Student: The target is a MarR family transcriptional regulator from Pseudomonadota. Its sequence, possibly a single domain, is: MSLPLRSASPCIASAMRAASRRLTLLYDEVMAPSGLRLTQFGILAELERRASEPPTVSELAEILTMERSALGQSLRTLETDGLVALGRDQRDARRRPVRLTPAGRKAAARARPYWEKAHAQFSRFYGDAAALSELRSTLRDIAENRALADAFARRD

The starting design is a 67-residue minibinder: MTKEEARELREAGEALEEILDKAHLRLWKRIDETGEYTPEDRAEERALFRMGYAATYFVIAMEELER

The two are predicted to dock like this:
């Protein structure tokens, strides 16, 4: 009997990483006609929600639970494509906010139906809205719960 | 709605998008050049963003009906 082409590790962190990578690839395939990858759409969508009070790079990294360097690379690509505005900004020179451009607004709006299609395909496969909602809540808690981080910092 | 009507509405929406986007970029350029960012400018910027968003979704809806 040959070994399966997947990890059998009991590590919860490894399982979560594999699931995240798989969903990202699946969503990216559906979203390809939009010209945006899932991560890029996520950045633009968050900026859209915050258009009246744009975040700094540091704030956006915290909001998205992204490493600063990875977000920086994505933002530079988006800026090169004209979808975000970075750098010194006379409207708020002290905070240096990341702003969604009109082109970025249009790109996010045109990508959203593809994201919705990918999300619907995943949701239909799952088949259980209550289970999916519970999963989403658990994942959000793991990502955002400060008590979890505090528990790891304790030396028992 | 006929496909010809949808095409006509899409084209009108695209023209509106262009006007709004130009106004938005013109406002940003003026702010950058003068350094002035008044409460009136903030209100205009917010309105242009909201109107641009609405125009884009209008265009997308008409594209869907045109297909």
């Amino acid at each position: 009997m040959s070994l399966p082409l997947r990890s059998a590790s009991p590590c919860i962190a490894s399982a979560m990483r594999a699931a995240s990578r798989r969903l990202t690839l699946l969503y990216d395939e559906v979203m390809a006609p939009s010209g945006l990858r899932l991560t890029q759409f996520g950045i633009l969508a968050e900026l859209e929600r915050r258009a009246s009070e744009p975040p700094t790079v540091s704030e956006l990294a915290e909001i998205l639970t992204m490493e600063r360097s990875a977000l920086g690379q994505s933002l530079r690509t988006l800026e090169t494509d004209g979808l975000v505005a970075l750098g010194r900004d006379q409207r708020d020179a002290r905070r240096r906010p990341v702003r969604l451009t009109p082109a970025g607004r249009k790109a996010a709006a045109r990508a959203r139906p593809y994201w919705e299609k990918a999300h619907a395909q995943f949701s239909r496969f799952y088949g259980d809205a209550a289970a999916l909602s519970e999963l989403r809540s658990t994942l959000r808690d793991i990502a955002e719960n400060r008590a979890l981080a505090d528990a790891f910092a304790r030396r028992d | 709605m006929t496909k010809e009507e949808a095409r006509e509405l899409r084209e009108a929406g695209e023209a509106l998008e262009e006007i709004l986007d130009k106004a938005h970029l013109r406002l940003w350029k003026r702010i950058d050049e003068t350094g002035e960012y008044t409460p009136e400018d903030r209100a205009e910027e917010r309105a242009l963003f909201r109107m641009g968003y609405a125009a884009t979704y209008f265009v997308i809806a008409m594209e869907e009906l045109e297909r």

Where does it sit?

Tutor: Against a largely basic face of the target. The binder's first helix covers target P102 and reaches R91, R99, R105 and K106. Its second runs past target E48, A51, A109, R110 and R112. All structures and effects here are computed by a prediction model, not measured.

Student: Taking the best design so far as the parent each time, what do the binder replacements H24T and Y53S do?

Tutor: H24 rests on target P102, while Y53 hydrogen-bonds to target E48 and lies against R105. Predicted affinity is higher, and this mutant becomes the parent. T24 still meets P102, S53 only grazes R105, and binder R46 gains target S52. Smaller side chains may let the helices settle differently, though either replacement could be responsible.

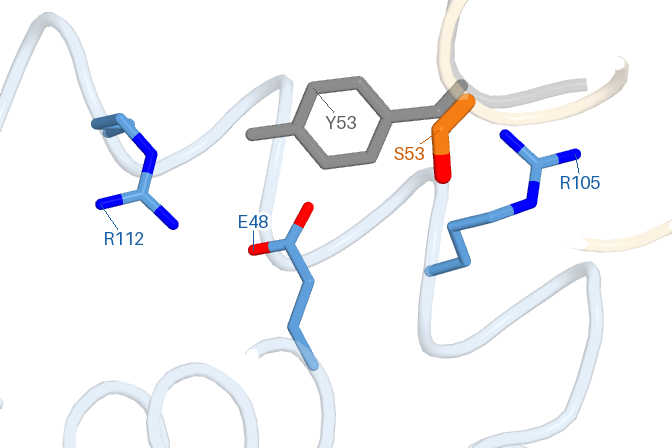
Y53S near target E48, R105 and R112, with the old side chain gray, the new one orange and target residues blue. Only one of the repeated predictions is pictured each time, with dashes for its possible hydrogen bonds; the discussion ignores those that don't recur across predictions.

Student: What about E17A with L25Y?

Tutor: Binder E17 brushes target K106, and L25 sits on P102. The modelled interface deteriorates. Y25 keeps the proline contact, but A17 touches nothing consistently. Losing an acid near the lysine may matter, as may tyrosine's bulk.

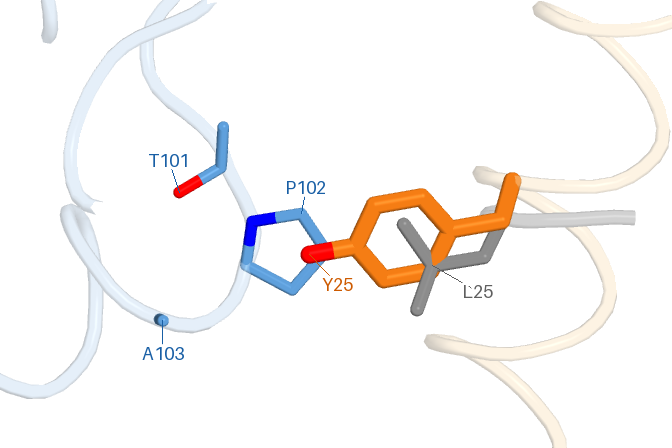
L25Y beside target T101, P102 and A103.

Student: And F49S with E63K?

Tutor: Binder F49 contacts target E48, A51, L100 and R105, and E63 forms a salt bridge with R110. Predicted affinity is much lower. S49 reaches only A51, hydrogen-bonding to its backbone, and K63 loses the bridge. Putting a positive charge near an arginine is a plausible cost, alongside the lost packing.

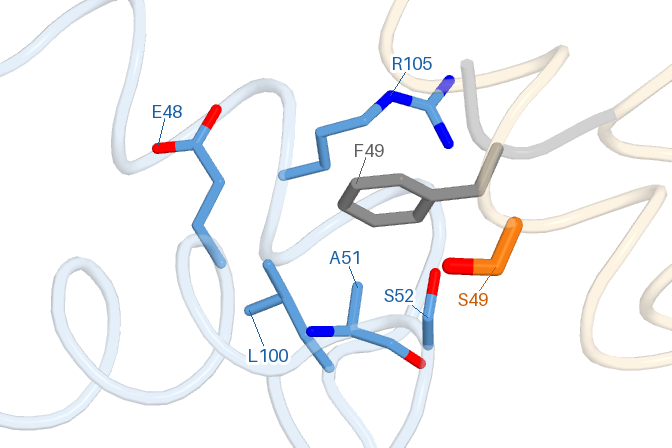
F49S among target E48, A51, S52, L100 and R105.

Student: How do E17I, L25D, R42K and Y57V fare together?

Tutor: E17 skims target K106, L25 meets P102, and R42 lies near the similarly charged R91. Y57 covers target A109 and hydrogen-bonds to R112. The modelled interface deteriorates sharply, leaving no reliable placement for the binder. Valine cannot make tyrosine's hydrogen bond, but the blame could lie with any of the four.

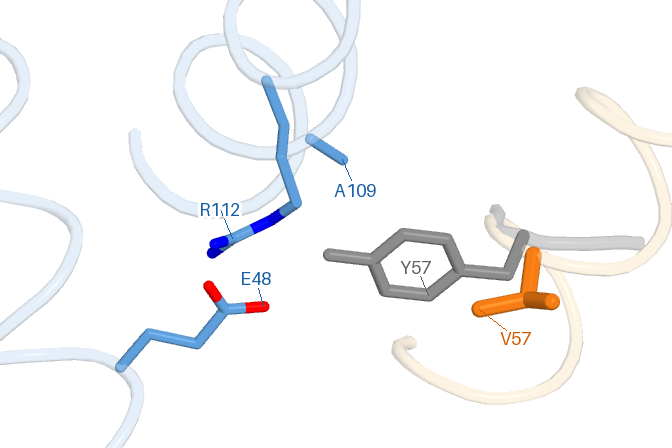
Y57V laid onto the parent's pose, near target E48, A109 and R112.

Student: Suppose the replacements are D21Y and Y57E?

Tutor: Binder D21 touches target P102 and forms salt bridges with R105 and K106, while Y57 spans A109 and R112. Predicted affinity is far lower, and the binder's position is uncertain. Probably the lost charge pairing, the lost ring or both outweigh any attraction between glutamate and R112.

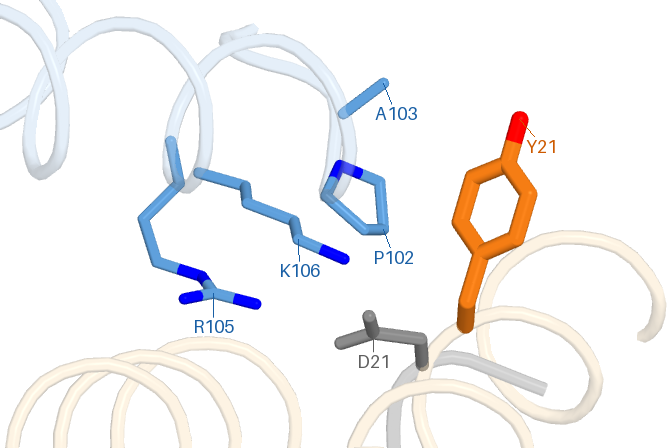
D21Y with target P102, A103, R105 and K106.

Student: What happens with E45Q and F49T?

Tutor: In this parent, E45 pairs with target R99, and F49 lies among E48, A51, L100 and R105. The modelled interface improves, giving a new parent. Q45 and T49 both rest on target A51, and Q45 also meets S52. Binder Y37 gains a hydrogen bond to the S52 backbone, and W28 gains L100. The binder seems to reseat itself, so neither the ring nor that salt bridge is indispensable.

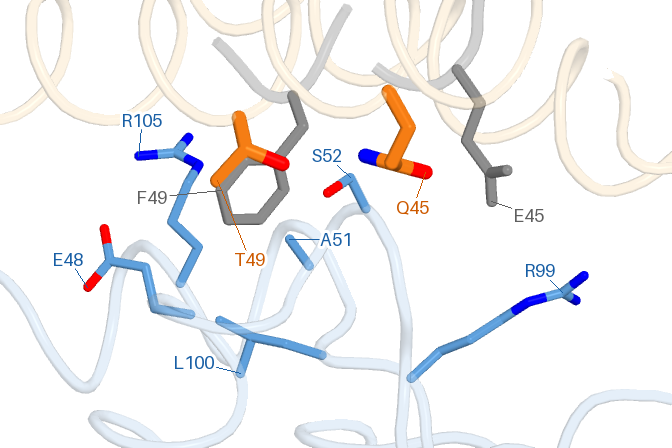
F49T and E45Q around target E48, A51, S52, R99, L100 and R105.

Student: What comes of L25E and L65A?

Tutor: L25 leans on target P102, and L65 has no lasting target contact. Predicted affinity is essentially unchanged, so the parent stays. E25 still touches P102, presumably through its methylene groups, while binder W28 trades target L100 and T101 for P54. Leucine is apparently not required here.

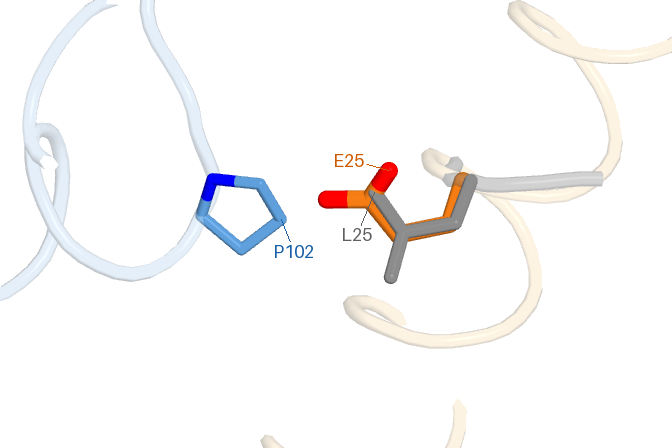
L25E next to target P102.

Student: And D32W with I60E?

Tutor: Binder D32 forms a salt bridge with target R99, and I60 lies against R110. The modelled interface deteriorates badly, with no dependable arrangement of the chains. Tryptophan removes a charge pair and adds bulk, while glutamate may be a poor substitute for nonpolar packing along the arginine's stem.

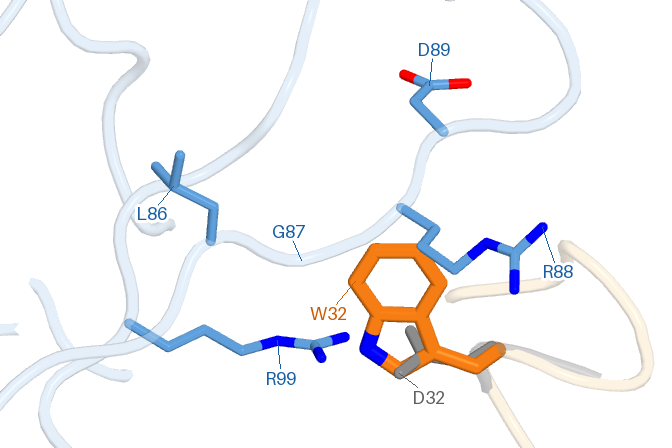
D32W laid onto the parent's pose, near target L86, G87, R88, D89 and R99.

Student: What do T24E and Q45G do?

Tutor: T24 now just grazes target P102, and Q45 rests on A51 and S52. Predicted affinity is much lower. E24 only brushes target L100, P102 and R105, and G45 makes no stable contact. Glycine removes packing and tends to weaken helices, which could explain the drop, though E24 may contribute.

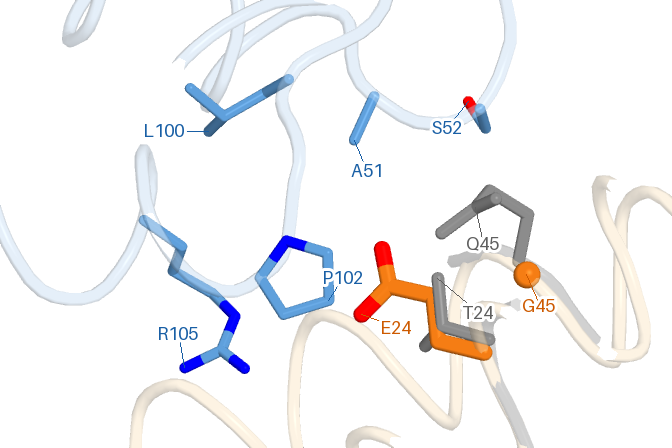
T24E and Q45G with target A51, S52, L100, P102 and R105.

Student: How about Y37M with S53Y?

Tutor: Y37, in the binder's loop, lies against target S52 and hydrogen-bonds to its backbone. S53 now hydrogen-bonds to target E48. The modelled interface deteriorates. M37 scarcely reaches S52, while Y53 keeps the E48 bond and adds packing with R105. Binder T56 loses target A109, hinting that the restored ring displaces its helix.

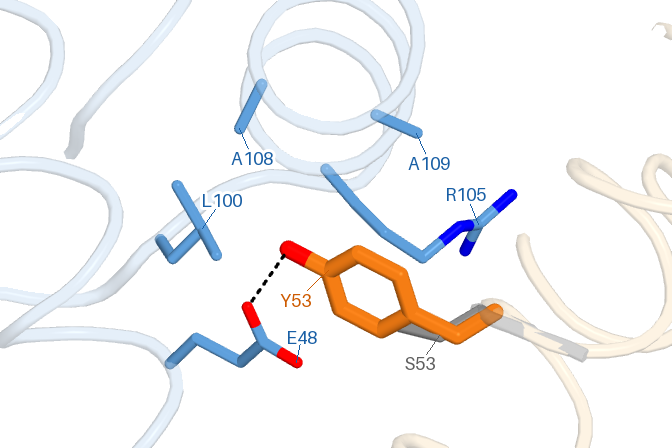
S53Y among target E48, L100, R105, A108 and A109.

Student: What if E17A is paired with E36L?

Tutor: Here E17 lies against target K106, and E36 skims R91. Predicted affinity is far lower. A17 loses its contact, L36 merely grazes target Q90, and binder L25, Q45 and T56 lose packing too. Both replacements remove acids near basic residues, so weaker electrostatic attraction is a likely cause.

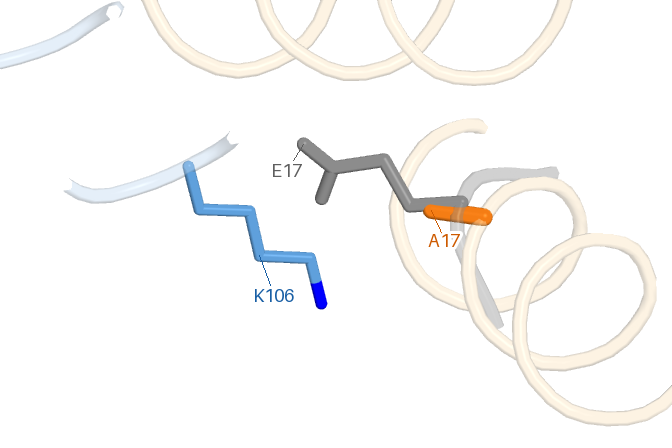
E17A near target K106.

Student: And E36A with Y57D?

Tutor: E36 lightly touches target R91, and Y57 engages A109 and R112. The modelled interface deteriorates. Neither new residue holds a target contact, and T56 again leaves A109. Aspartate is probably too short to stand in for tyrosine, although the missing E36 charge may also count.

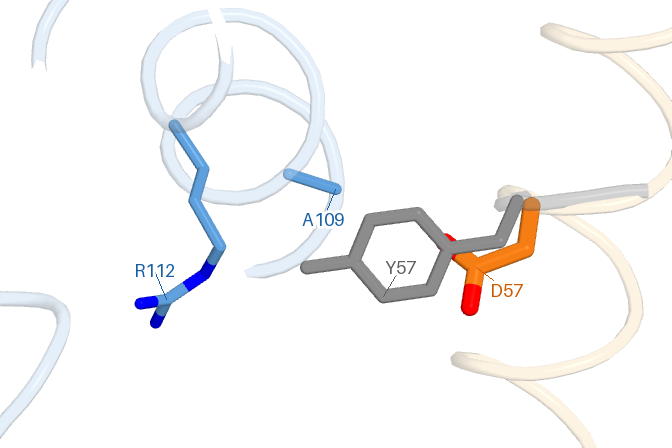
Y57D beside target A109 and R112.

Student: What does S53Y do alongside Y57A?

Tutor: S53 bonds to target E48, and Y57 to R112 while covering A109. Predicted affinity is much lower, and the model cannot place the binder with confidence. A tyrosine one helical turn earlier does not appear to make up for Y57.

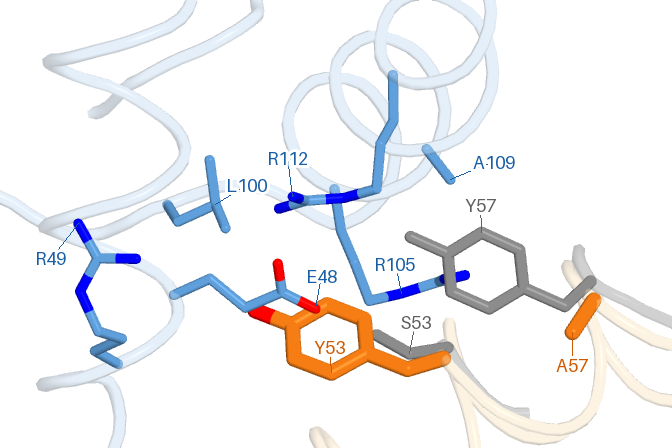
S53Y and Y57A laid onto the parent's pose, with target E48, R49, L100, R105, A109 and R112.

Student: How do D32N and R42H compare with the parent?

Tutor: D32 pairs with target R99, while R42 brushes S52 and E53. The modelled interface deteriorates. N32 hydrogen-bonds to target Q90 instead, and H42 lies against S52 and E53, bonding to the S52 backbone. These new contacts may not repay the lost salt bridge.

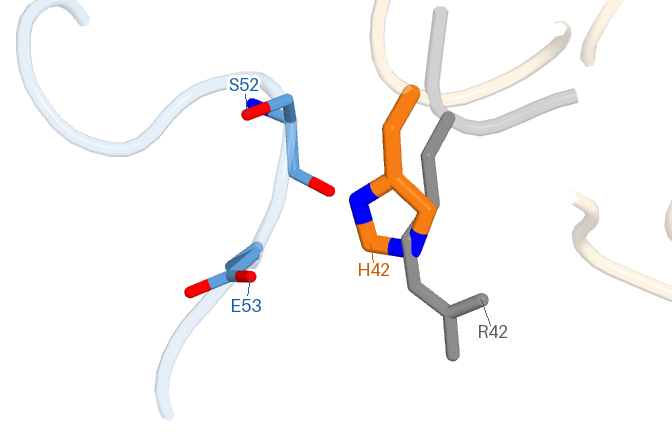
R42H beside target S52 and E53.

Student: What about L25R, D32A, G35L and V59I?

Tutor: L25 touches target P102 and D32 bridges to R99. G35 grazes target Q90 and R91, and V59 grazes R110. Predicted affinity is far lower, with no trustworthy docking. Adding positive charge and removing an acid may both hurt against this basic face, and replacing glycine could strain the loop.

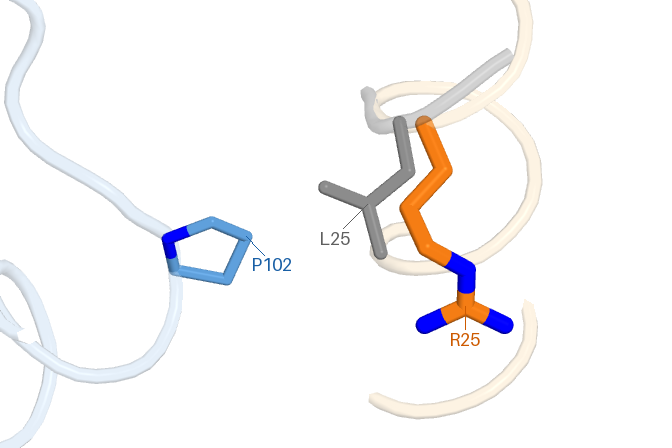
L25R laid onto the parent's pose, near target P102.

Student: And R30E, Y37A, R46Q and L65A?

Tutor: Binder R30 and L65 have no persistent target contacts. Y37 and R46 both lie against target S52, and Y37 bonds to its backbone. The modelled interface improves, and this mutant becomes the parent. E30, A37 and A65 stay clear of the target, and Q46 only skims S52. However, binder E36 gains a salt bridge with R91, R42 settles against S52, and Y57 adds packing with R112. A more negative binder and a repositioned loop may help, but no replacement can be credited alone.

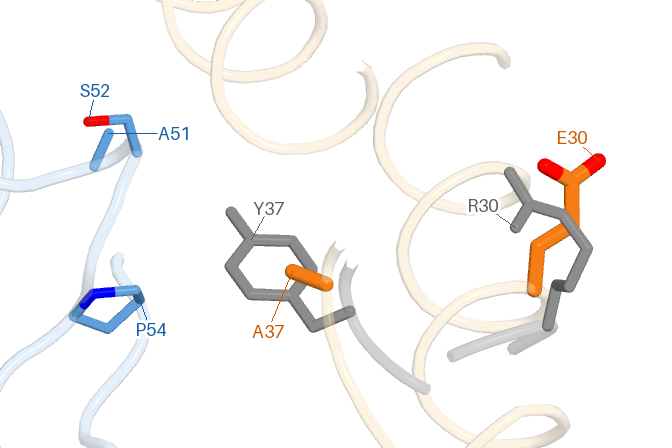
Y37A and R30E, with target A51, S52 and P54.

Student: What follows from L16I and T49S?

Tutor: L16 makes no regular target contact, and T49 rests on A51. Predicted affinity is lower. I16 remains off the interface, S49 only brushes target E48, A51 and R105, and binder T24 loses P102. Threonine's methyl group may supply packing that serine lacks, though I16 could alter the binder's own fold.

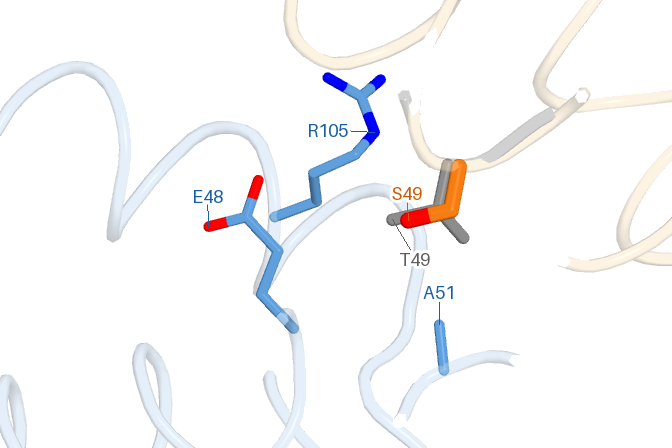
T49S near target E48, A51 and R105.

Student: Which design is best overall?

Tutor: The one carrying H24T, Y53S, E45Q, F49T, R30E, Y37A, R46Q and L65A. Its predicted affinity is much higher than the starting design's, and its interface is modelled with confidence. Its sequence is: MTKEEARELREAGEALEEILDKATLRLWKEIDETGEATPEDRAEQQALTRMGSAATYFVIAMEEAER

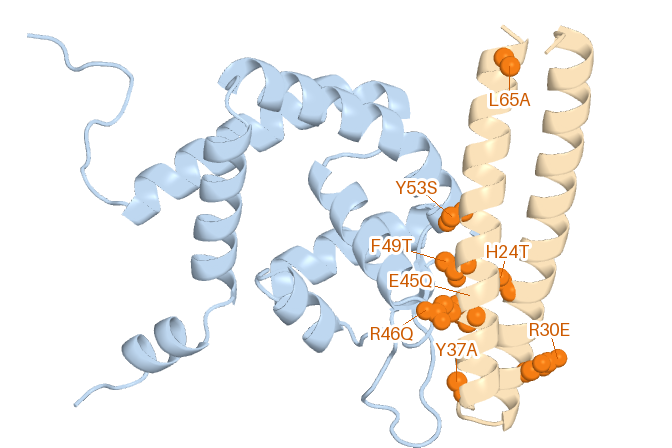
The final complex, with the target pale blue, the binder pale orange and side chains that differ from the start as orange spheres.

Student: So what does this target want from a binder?

Tutor: The predictions favor acids facing its basic residues: binder D21 at target R105 and K106, D32 at R99, E36 at R91, E63 at R110, and probably E17 near K106. They also favor tyrosine at binder position 57, covering target A109 and bonding to R112. Nonpolar packing comes from binder W28 along target R99, L100 and T101, and from I60 along R110. Binder T24 and L25 cover target P102, though glutamate is tolerated at 25.

Through the middle of the second helix, modest polar side chains are favored: Q45 and T49 against target A51, S53 bonding to E48, and T56 bonding to R105.

The predictions argue against stripping those acids, adding positive charge near them, replacing Y57, restoring tyrosine at 53, or trimming to glycine at 45 or serine at 49. Because every mutant combines replacements, each of these preferences remains an inference.